A methionine on one of the target's helices, next to a phenylalanine, lay at the center of the site, offering a flexible, oily side chain for a binder to fold around. The target was an SCP2 domain-containing protein from Alphaproteobacteria, and the binder was a nanobody, numbered here sequentially along its chain. All structures and outcomes came from computational prediction, and none was confirmed by experiment.

Target sequence: MRYLPRVPITGQSVAQTPGKASGSGATDRRNKMSDVIDGAVAALQNKLSGGFDGTAKFVIPGEGALMIDGAGVRAGDEEADVTLTADAETFKAILDGELNPTAAFMGGKLSVDGNMGLAMQLGSALA

Starting nanobody: QVQLQESGGGLVQAGGSLRLSCAASGRTFGILIMGWFRQAPGTEREFVAAIERGDGKTYYADSVKGRFTISIDKAKNTVYLQMNSLKPEDTAVYYCAAIYADYSGKYTHYWGQGTQVTVSS

Computed backbone of the complex, before any changes:
Amino acid sequence: MRYLPRVPITGQSVAQTPGKASGSGATDRRNKMSDVIDGAVAALQNKLSGGFDGTAKFVIPGEGALMIDGAGVRAGDEEADVTLTADAETFKAILDGELNPTAAFMGGKLSVDGNMGLAMQLGSALA
Amino acid sequence: QVQLQESGGGLVQAGGSLRLSCAASGRTFGILIMGWFRQAPGTEREFVAAIERGDGKTYYADSVKGRFTISIDKAKNTVYLQMNSLKPEDTAVYYCAAIYADYSGKYTHYWGQGTQVTVSS
């Protein structure tokens, strides 16, 4: 039986077990997409602290997606009651208050698929 | 299936007022939002104002807040843009826009042909 000196950490040395490869092989792609998505998640969490009565998904083509529901905002690409799609520049402008979400939708910079009532509720919370 | 017809454009002196109208015809029952965009030569089309047909909530670009007022006559399916304190930089073609929802929850954008507004100093 090996004596494994626990103190120096055993867990540390041999058990770098939890793997640095946190997240497996998709880490590189997740990191690149999540930089924009992580920023969007943080900004939305601040604006939507009161929760949301449904499930919404924001899709930023080429970057990824995030989810909004009663538990909050997180990165993810799952089914939702409403899906909003726009490029990163448009989402940033909306979150910064420089572009009204209704204006973006009417102008075609923001697409909506699904429950428009939820989309309007979300747009009002972001204003 | 929805046609939008703008009217009320023209030439006006700076400081003056003008009222635009946009009448919707065709299958108008599904219209959710109507509004106005404008485009000056060499620029991108820019949002001006919008109004929700159901509850009348309004939205304005910062450049027109306090000067322009959007309203709707639901019975006539007509949206109006009252433009006060006009400035030369308001010179543009003004386009009516509408968002239509069908029963399946799909949304269609409709545009009018535009009406010219020219503000002289």

That methionine was the target's M106, and its neighbor was F105. In the starting model, the binder's I33 in CDR1 and its I99 and H109 in CDR3 touched both. The binder's CDR2 reached the target's N100, T102, M120 and S124, while framework residues F37 and F47 covered the target's A103, M106 and G107. Each variant was built on the best design so far and compared with it.

The first variant changed I to F at position 99 and H to V at position 109. Both old residues rested against the target's F105 and M106, and the histidine also hydrogen-bonded to the F105 backbone. Predicted binding was greatly reduced. The model could not place the binder reliably. Valine cannot make that side-chain bond, and phenylalanine may have crowded the site, but the two effects could not be separated.

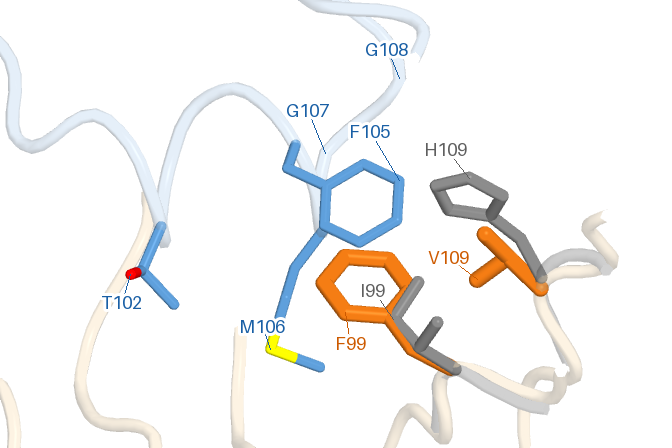
I to F at position 99 and H to V at position 109, overlaid on the earlier pose, with old side chains gray, new ones orange and target residues, including F105 and M106, blue. Only one of the repeated predictions is pictured each time, with dashes for its possible hydrogen bonds; the discussion ignores those that don't recur across predictions.

Next came two CDR3 changes, G to L at position 105 and Y to W at position 107. The glycine only grazed the target's G114, whereas the tyrosine lay against the target's F105, V112 and M116 and hydrogen-bonded to the backbone of G114 and M116. This variant came out behind in the prediction. Its placement was uncertain, though tryptophan's larger ring and missing hydroxyl offered a possible explanation.

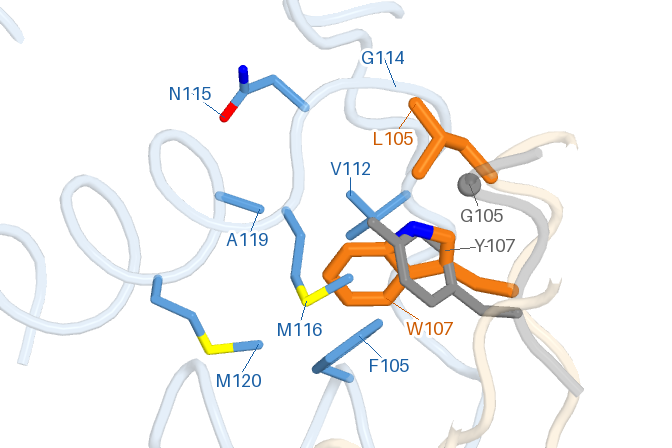
Y to W at position 107 and G to L at position 105, near the target's F105, V112, G114 and M116.

G to L at position 105 was then tried alone, again replacing the glycine that skimmed the target's G114. Predicted binding was essentially unchanged. Leucine made fuller contact with G114 to no apparent benefit, and its harmlessness pointed to tryptophan as the likelier problem in the preceding pair.

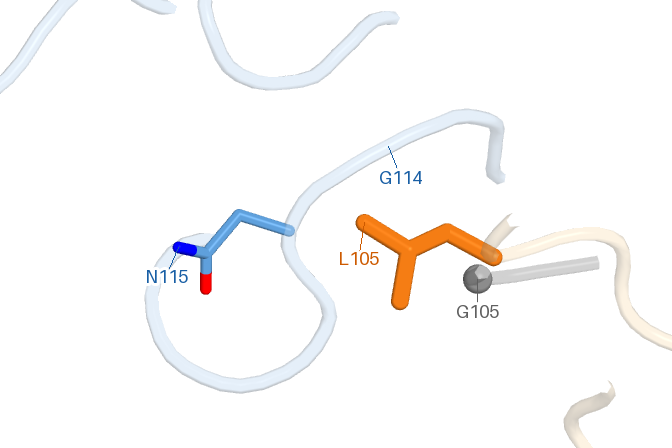
G to L at position 105, beside the target's G114 and N115.

Another variant combined Y to F at position 59 with Y to D at position 107. The first tyrosine, in CDR2, touched the target's N100 and T102, and the second spanned the target's F105, V112 and M116. The predicted effect was negative, and no dependable pose emerged. A negative charge may have been unwelcome among nonpolar groups and backbone carbonyls, although the hydroxyl lost at position 59 could also have mattered.

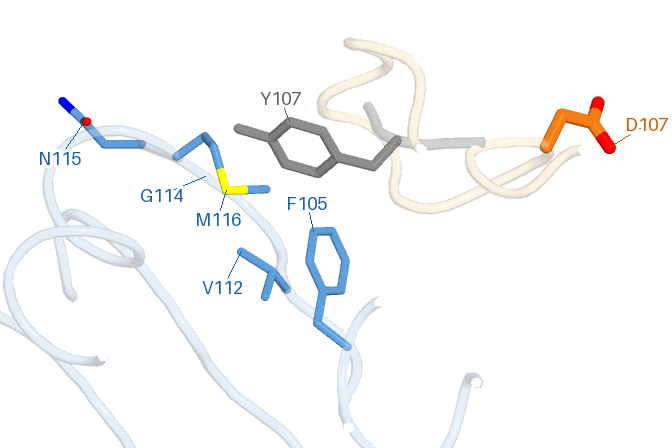
Y to D at position 107, overlaid on the earlier pose near the target's F105, V112 and M116.

I to V at position 33 was paired with Y to L at position 107. The isoleucine touched the target's T102, F105, M106 and M120, while the tyrosine supplied its ring contacts and backbone bonds. The pair came out far behind in the prediction, with no trustworthy arrangement to inspect. Leucine removed all side-chain hydrogen bonding at position 107, a plausible but unisolated cause.

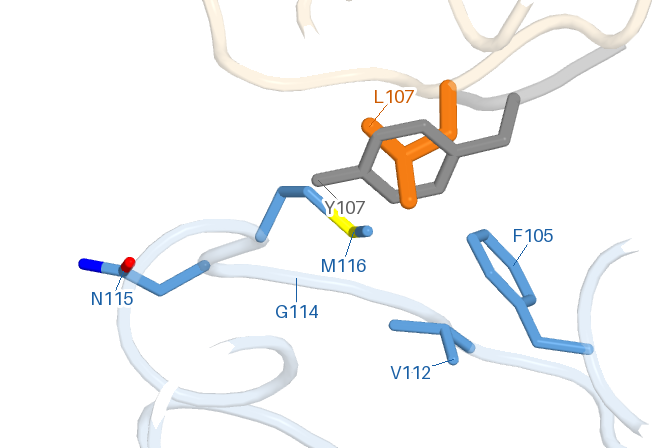
Y to L at position 107, near the target's F105, V112 and M116.

The next variant changed A to W at position 97 and H to F at position 109. The alanine, at the base of CDR3, just reached the target's M106, and the histidine bonded to the backbone of the target's F105. The predicted effect was strongly negative, and the pose was unreliable. Tryptophan may have needed more room than was available, while phenylalanine kept a ring but lost the bonding nitrogens.

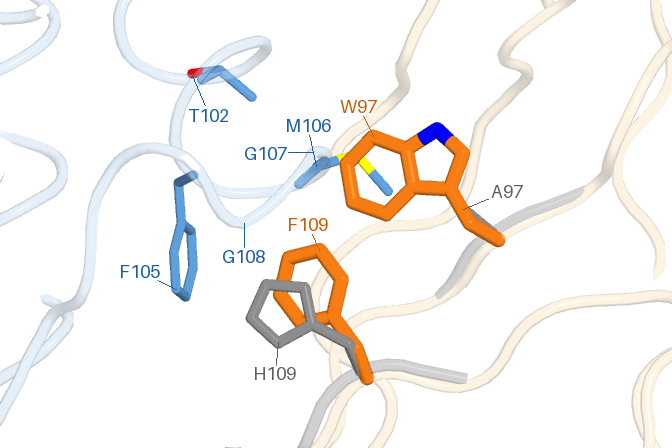
H to F at position 109 and A to W at position 97, overlaid on the earlier pose near the target's F105, M106 and G107.

I to M at position 33 and I to M at position 99 followed, replacing two branched side chains that met the target's F105 and M106. Predicted binding was reduced. The model settled on no convincing complex. Methionine is also nonpolar, so its greater length or flexibility at either position may have been the difficulty.

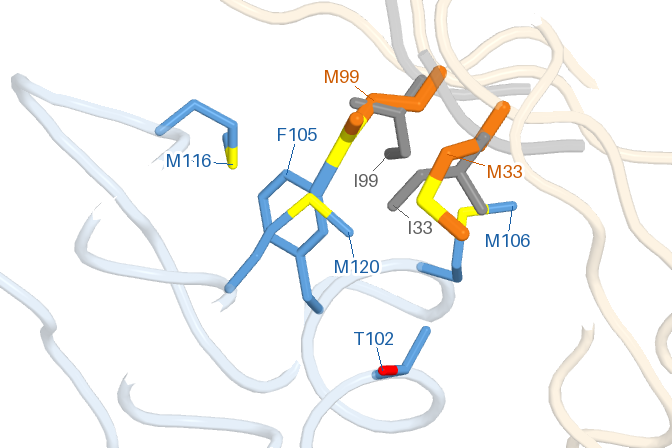
I to M at positions 33 and 99, around the target's F105, M106 and M120.

Y to N at position 107 was tested by itself, removing the ring that touched the target's F105, V112 and M116, along with its backbone bonds. The variant came out about level in the prediction and was not kept. Asparagine retained contact only with the target's F105, so the tyrosine's broad footprint was apparently dispensable.

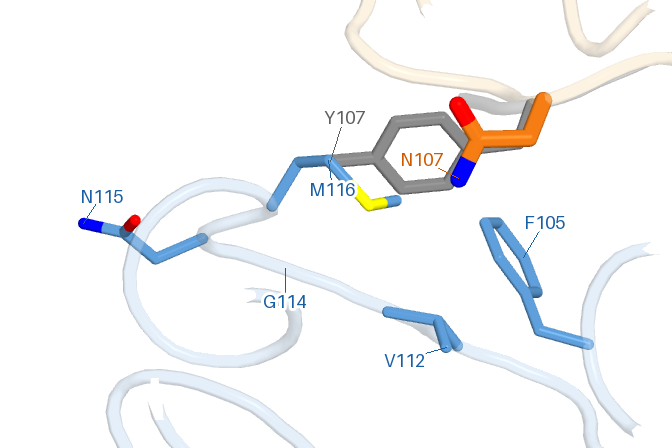
Y to N at position 107, near the target's F105, V112 and M116.

The same change, Y to N at position 107, was then joined by H to R at position 109. Besides the tyrosine, this replaced the histidine that lay against the target's F105 and M106 and bonded to the F105 backbone. Predicted binding was improved, and both changes were carried forward. Asparagine now touched the target's F105 and M116 and hydrogen-bonded to the V112 backbone. Arginine lay along the target's M106 and G107 and bonded to the M106 backbone. Because asparagine alone had been neutral, the gain probably came from arginine or its cooperation with asparagine. Arginine's long reach and hydrogen-bond donors suit exposed carbonyls near the end of a helix.

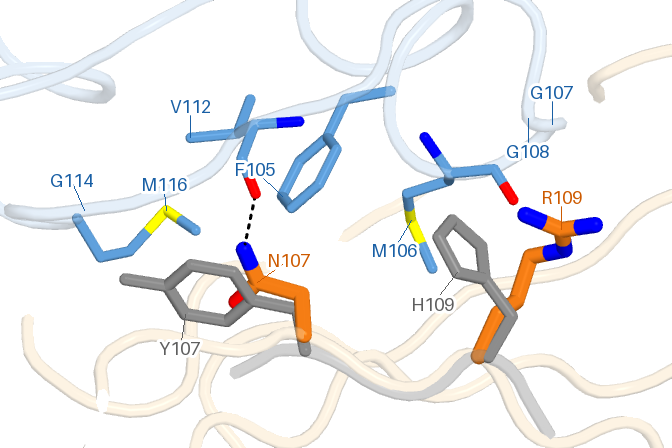
Y to N at position 107 and H to R at position 109, near the target's F105, M106, G107 and V112.

On this background, E to L at position 52 accompanied I to V at position 99. The glutamate, in CDR2, by then only brushed the target's M120, and the isoleucine sat against the target's F105 and M106. The variant came out ahead in the prediction and became the best design so far. Leucine settled against M120, and valine kept the isoleucine's partners. The binder's R109 left the target's M106 to touch G108 and bond to the L110 backbone, while the binder's N107 lost the target's M116. A nonpolar partner may have suited M120 better than a charge, or valine may have eased the fit, but neither was tested alone.

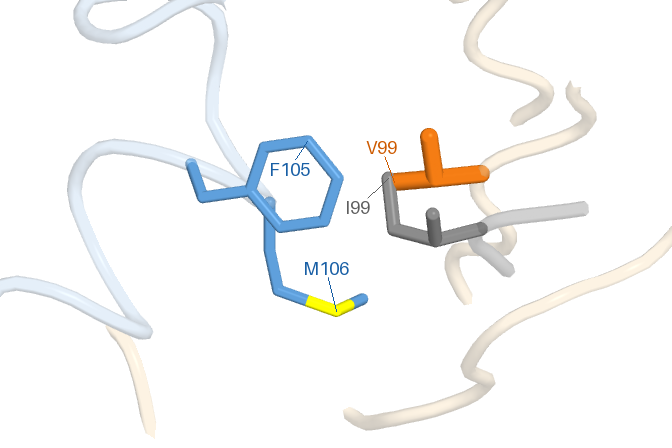
I to V at position 99, beside the target's F105 and M106.

Then came I to R at position 33, where the isoleucine now touched just the target's M106. The predicted effect was large and negative. No reliable pose was found, probably because a long, charged side chain fitted poorly against the nonpolar center of the site.

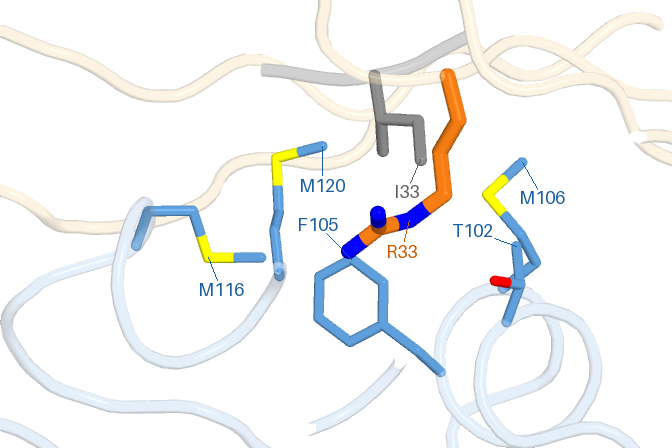
I to R at position 33, among the target's T102, F105, M106 and M120.

I to R at position 33 was repeated with S to I at position 104. The isoleucine being replaced contacted the target's M106, and the CDR3 serine lay at the fringe of the target's D113. Predicted binding was sharply reduced, and the placement was again doubtful. Arginine alone had produced such a loss, so little could be learned about position 104.

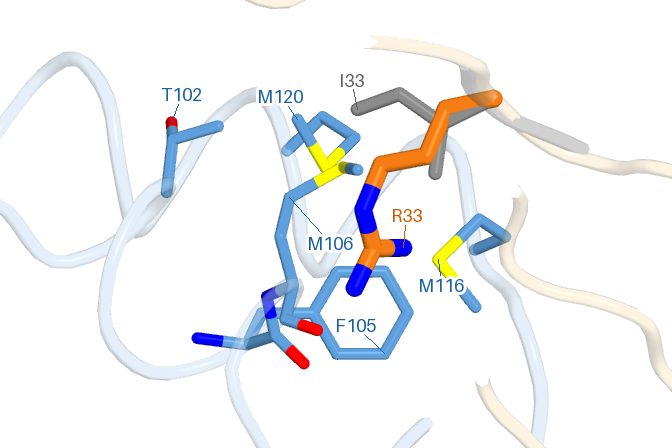
I to R at position 33, overlaid on the earlier pose near the target's F105, M106 and M120.

I to A at position 33 shortened that same neighbor of the target's M106 to a methyl group. The predicted effect was positive, and the change was kept. Alanine still touched M106, while the binder's N107 gained contact with the target's S111 and the framework residue W111 reached the target's G107. Less bulk may have let the surfaces sit closer together.

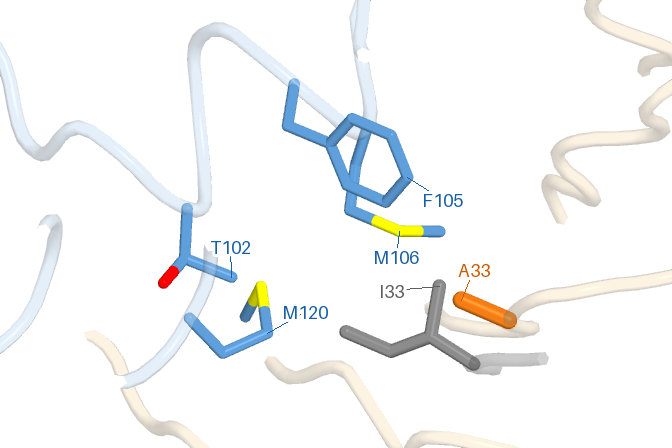
I to A at position 33, near the target's T102, F105 and M106.

S to A at position 104 was combined with R to L at position 109. The serine hardly reached the target's D113, whereas the arginine lay against the target's G108 and bonded to the backbone of F105 and L110. This variant came out far behind in the prediction and could not be positioned with confidence. The lost arginine bonds were the likelier cause, although the serine change was not tested separately.

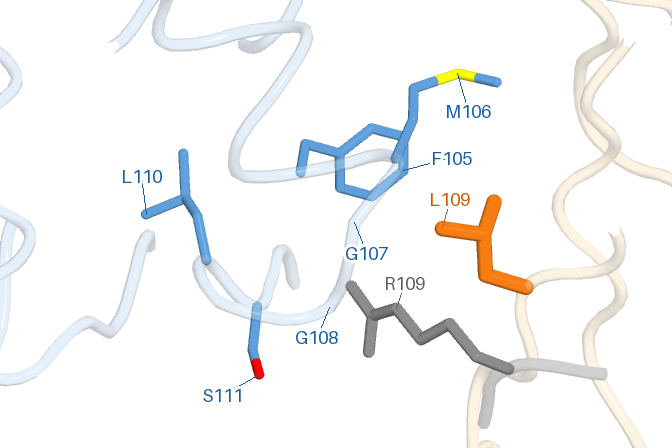
R to L at position 109, near the target's F105, G108 and L110.

N to V at position 107 replaced an amide that touched the target's S111 and bonded to the backbone of its V112. Predicted binding was greatly reduced, leaving the pose unresolved. Valine is similar in size, but its branched, nonpolar side chain cannot hydrogen-bond to a strand backbone, which probably mattered here.

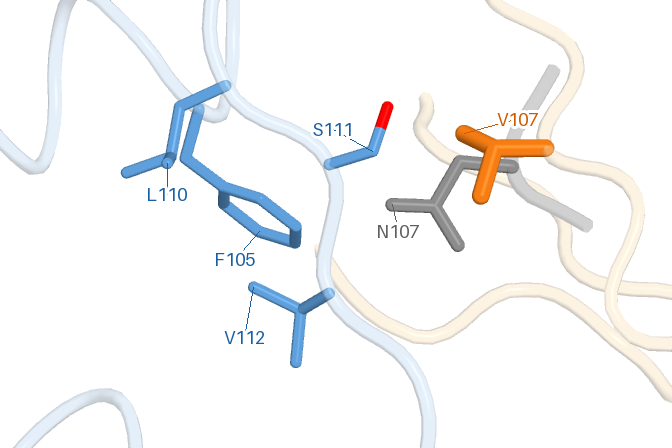
N to V at position 107, overlaid on the earlier pose near the target's S111 and V112.

A to Y at position 97 came with V to Y at position 99. The alanine had marginal contact with the target's M106, and the valine met the target's F105 and M106. The predicted effect was strongly negative, with no credible pose. Either ring, or both, may have overfilled the space around M106.

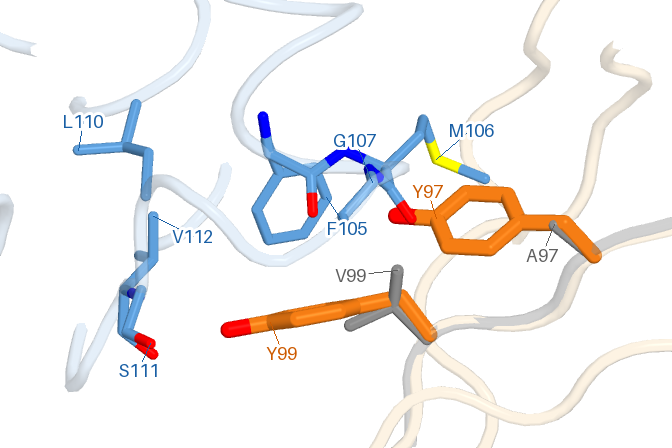
V to Y at position 99 and A to Y at position 97, overlaid on the earlier pose near the target's F105 and M106.

N to H at position 107 put a polar ring in place of the amide that met the target's S111 and V112. It came out far behind in the prediction. Histidine touched the target's F105 but lacked the V112 bond, and the binder's L32 lost contact with the target's M116. Polarity alone seemed insufficient without suitable geometry.

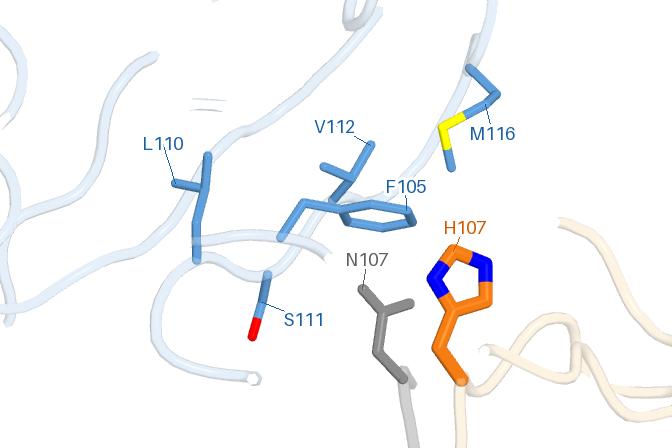
N to H at position 107, near the target's F105, S111, V112 and M116.

The best design overall carried I to A at position 33, E to L at position 52, I to V at position 99, Y to N at position 107 and H to R at position 109. It came out far ahead of the start in the prediction, although its modelled interface was only moderately confident.

Final nanobody: QVQLQESGGGLVQAGGSLRLSCAASGRTFGILAMGWFRQAPGTEREFVAAILRGDGKTYYADSVKGRFTISIDKAKNTVYLQMNSLKPEDTAVYYCAAVYADYSGKNTRYWGQGTQVTVSS

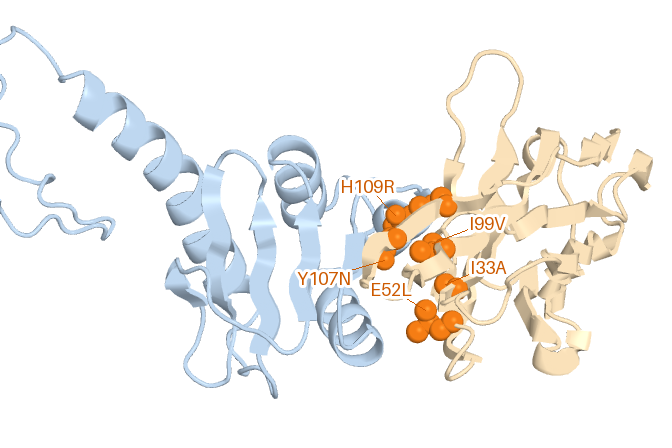
The whole final complex, with the target pale blue, the binder pale orange and side chains that differ from the start as orange spheres.

For this target, the predictions favored small nonpolar side chains around its F105 and M106: alanine at binder position 33 and, less certainly, valine at 99. Around that center, the binder's L32 and L52 met the target's M116 and M120, while F37, F47, Y59 and W111 covered the helix from the target's T102 to G107. At the edge, the predictions favored well-placed hydrogen bonds to the target's backbone, from asparagine at binder position 107 to V112 and from arginine at 109 to F105 and L110. They argued against arginine at binder position 33 and valine or histidine at 107. On the weaker evidence of paired changes, they also disfavored aromatic bulk at 97 and 99 and nonpolar replacements at 109.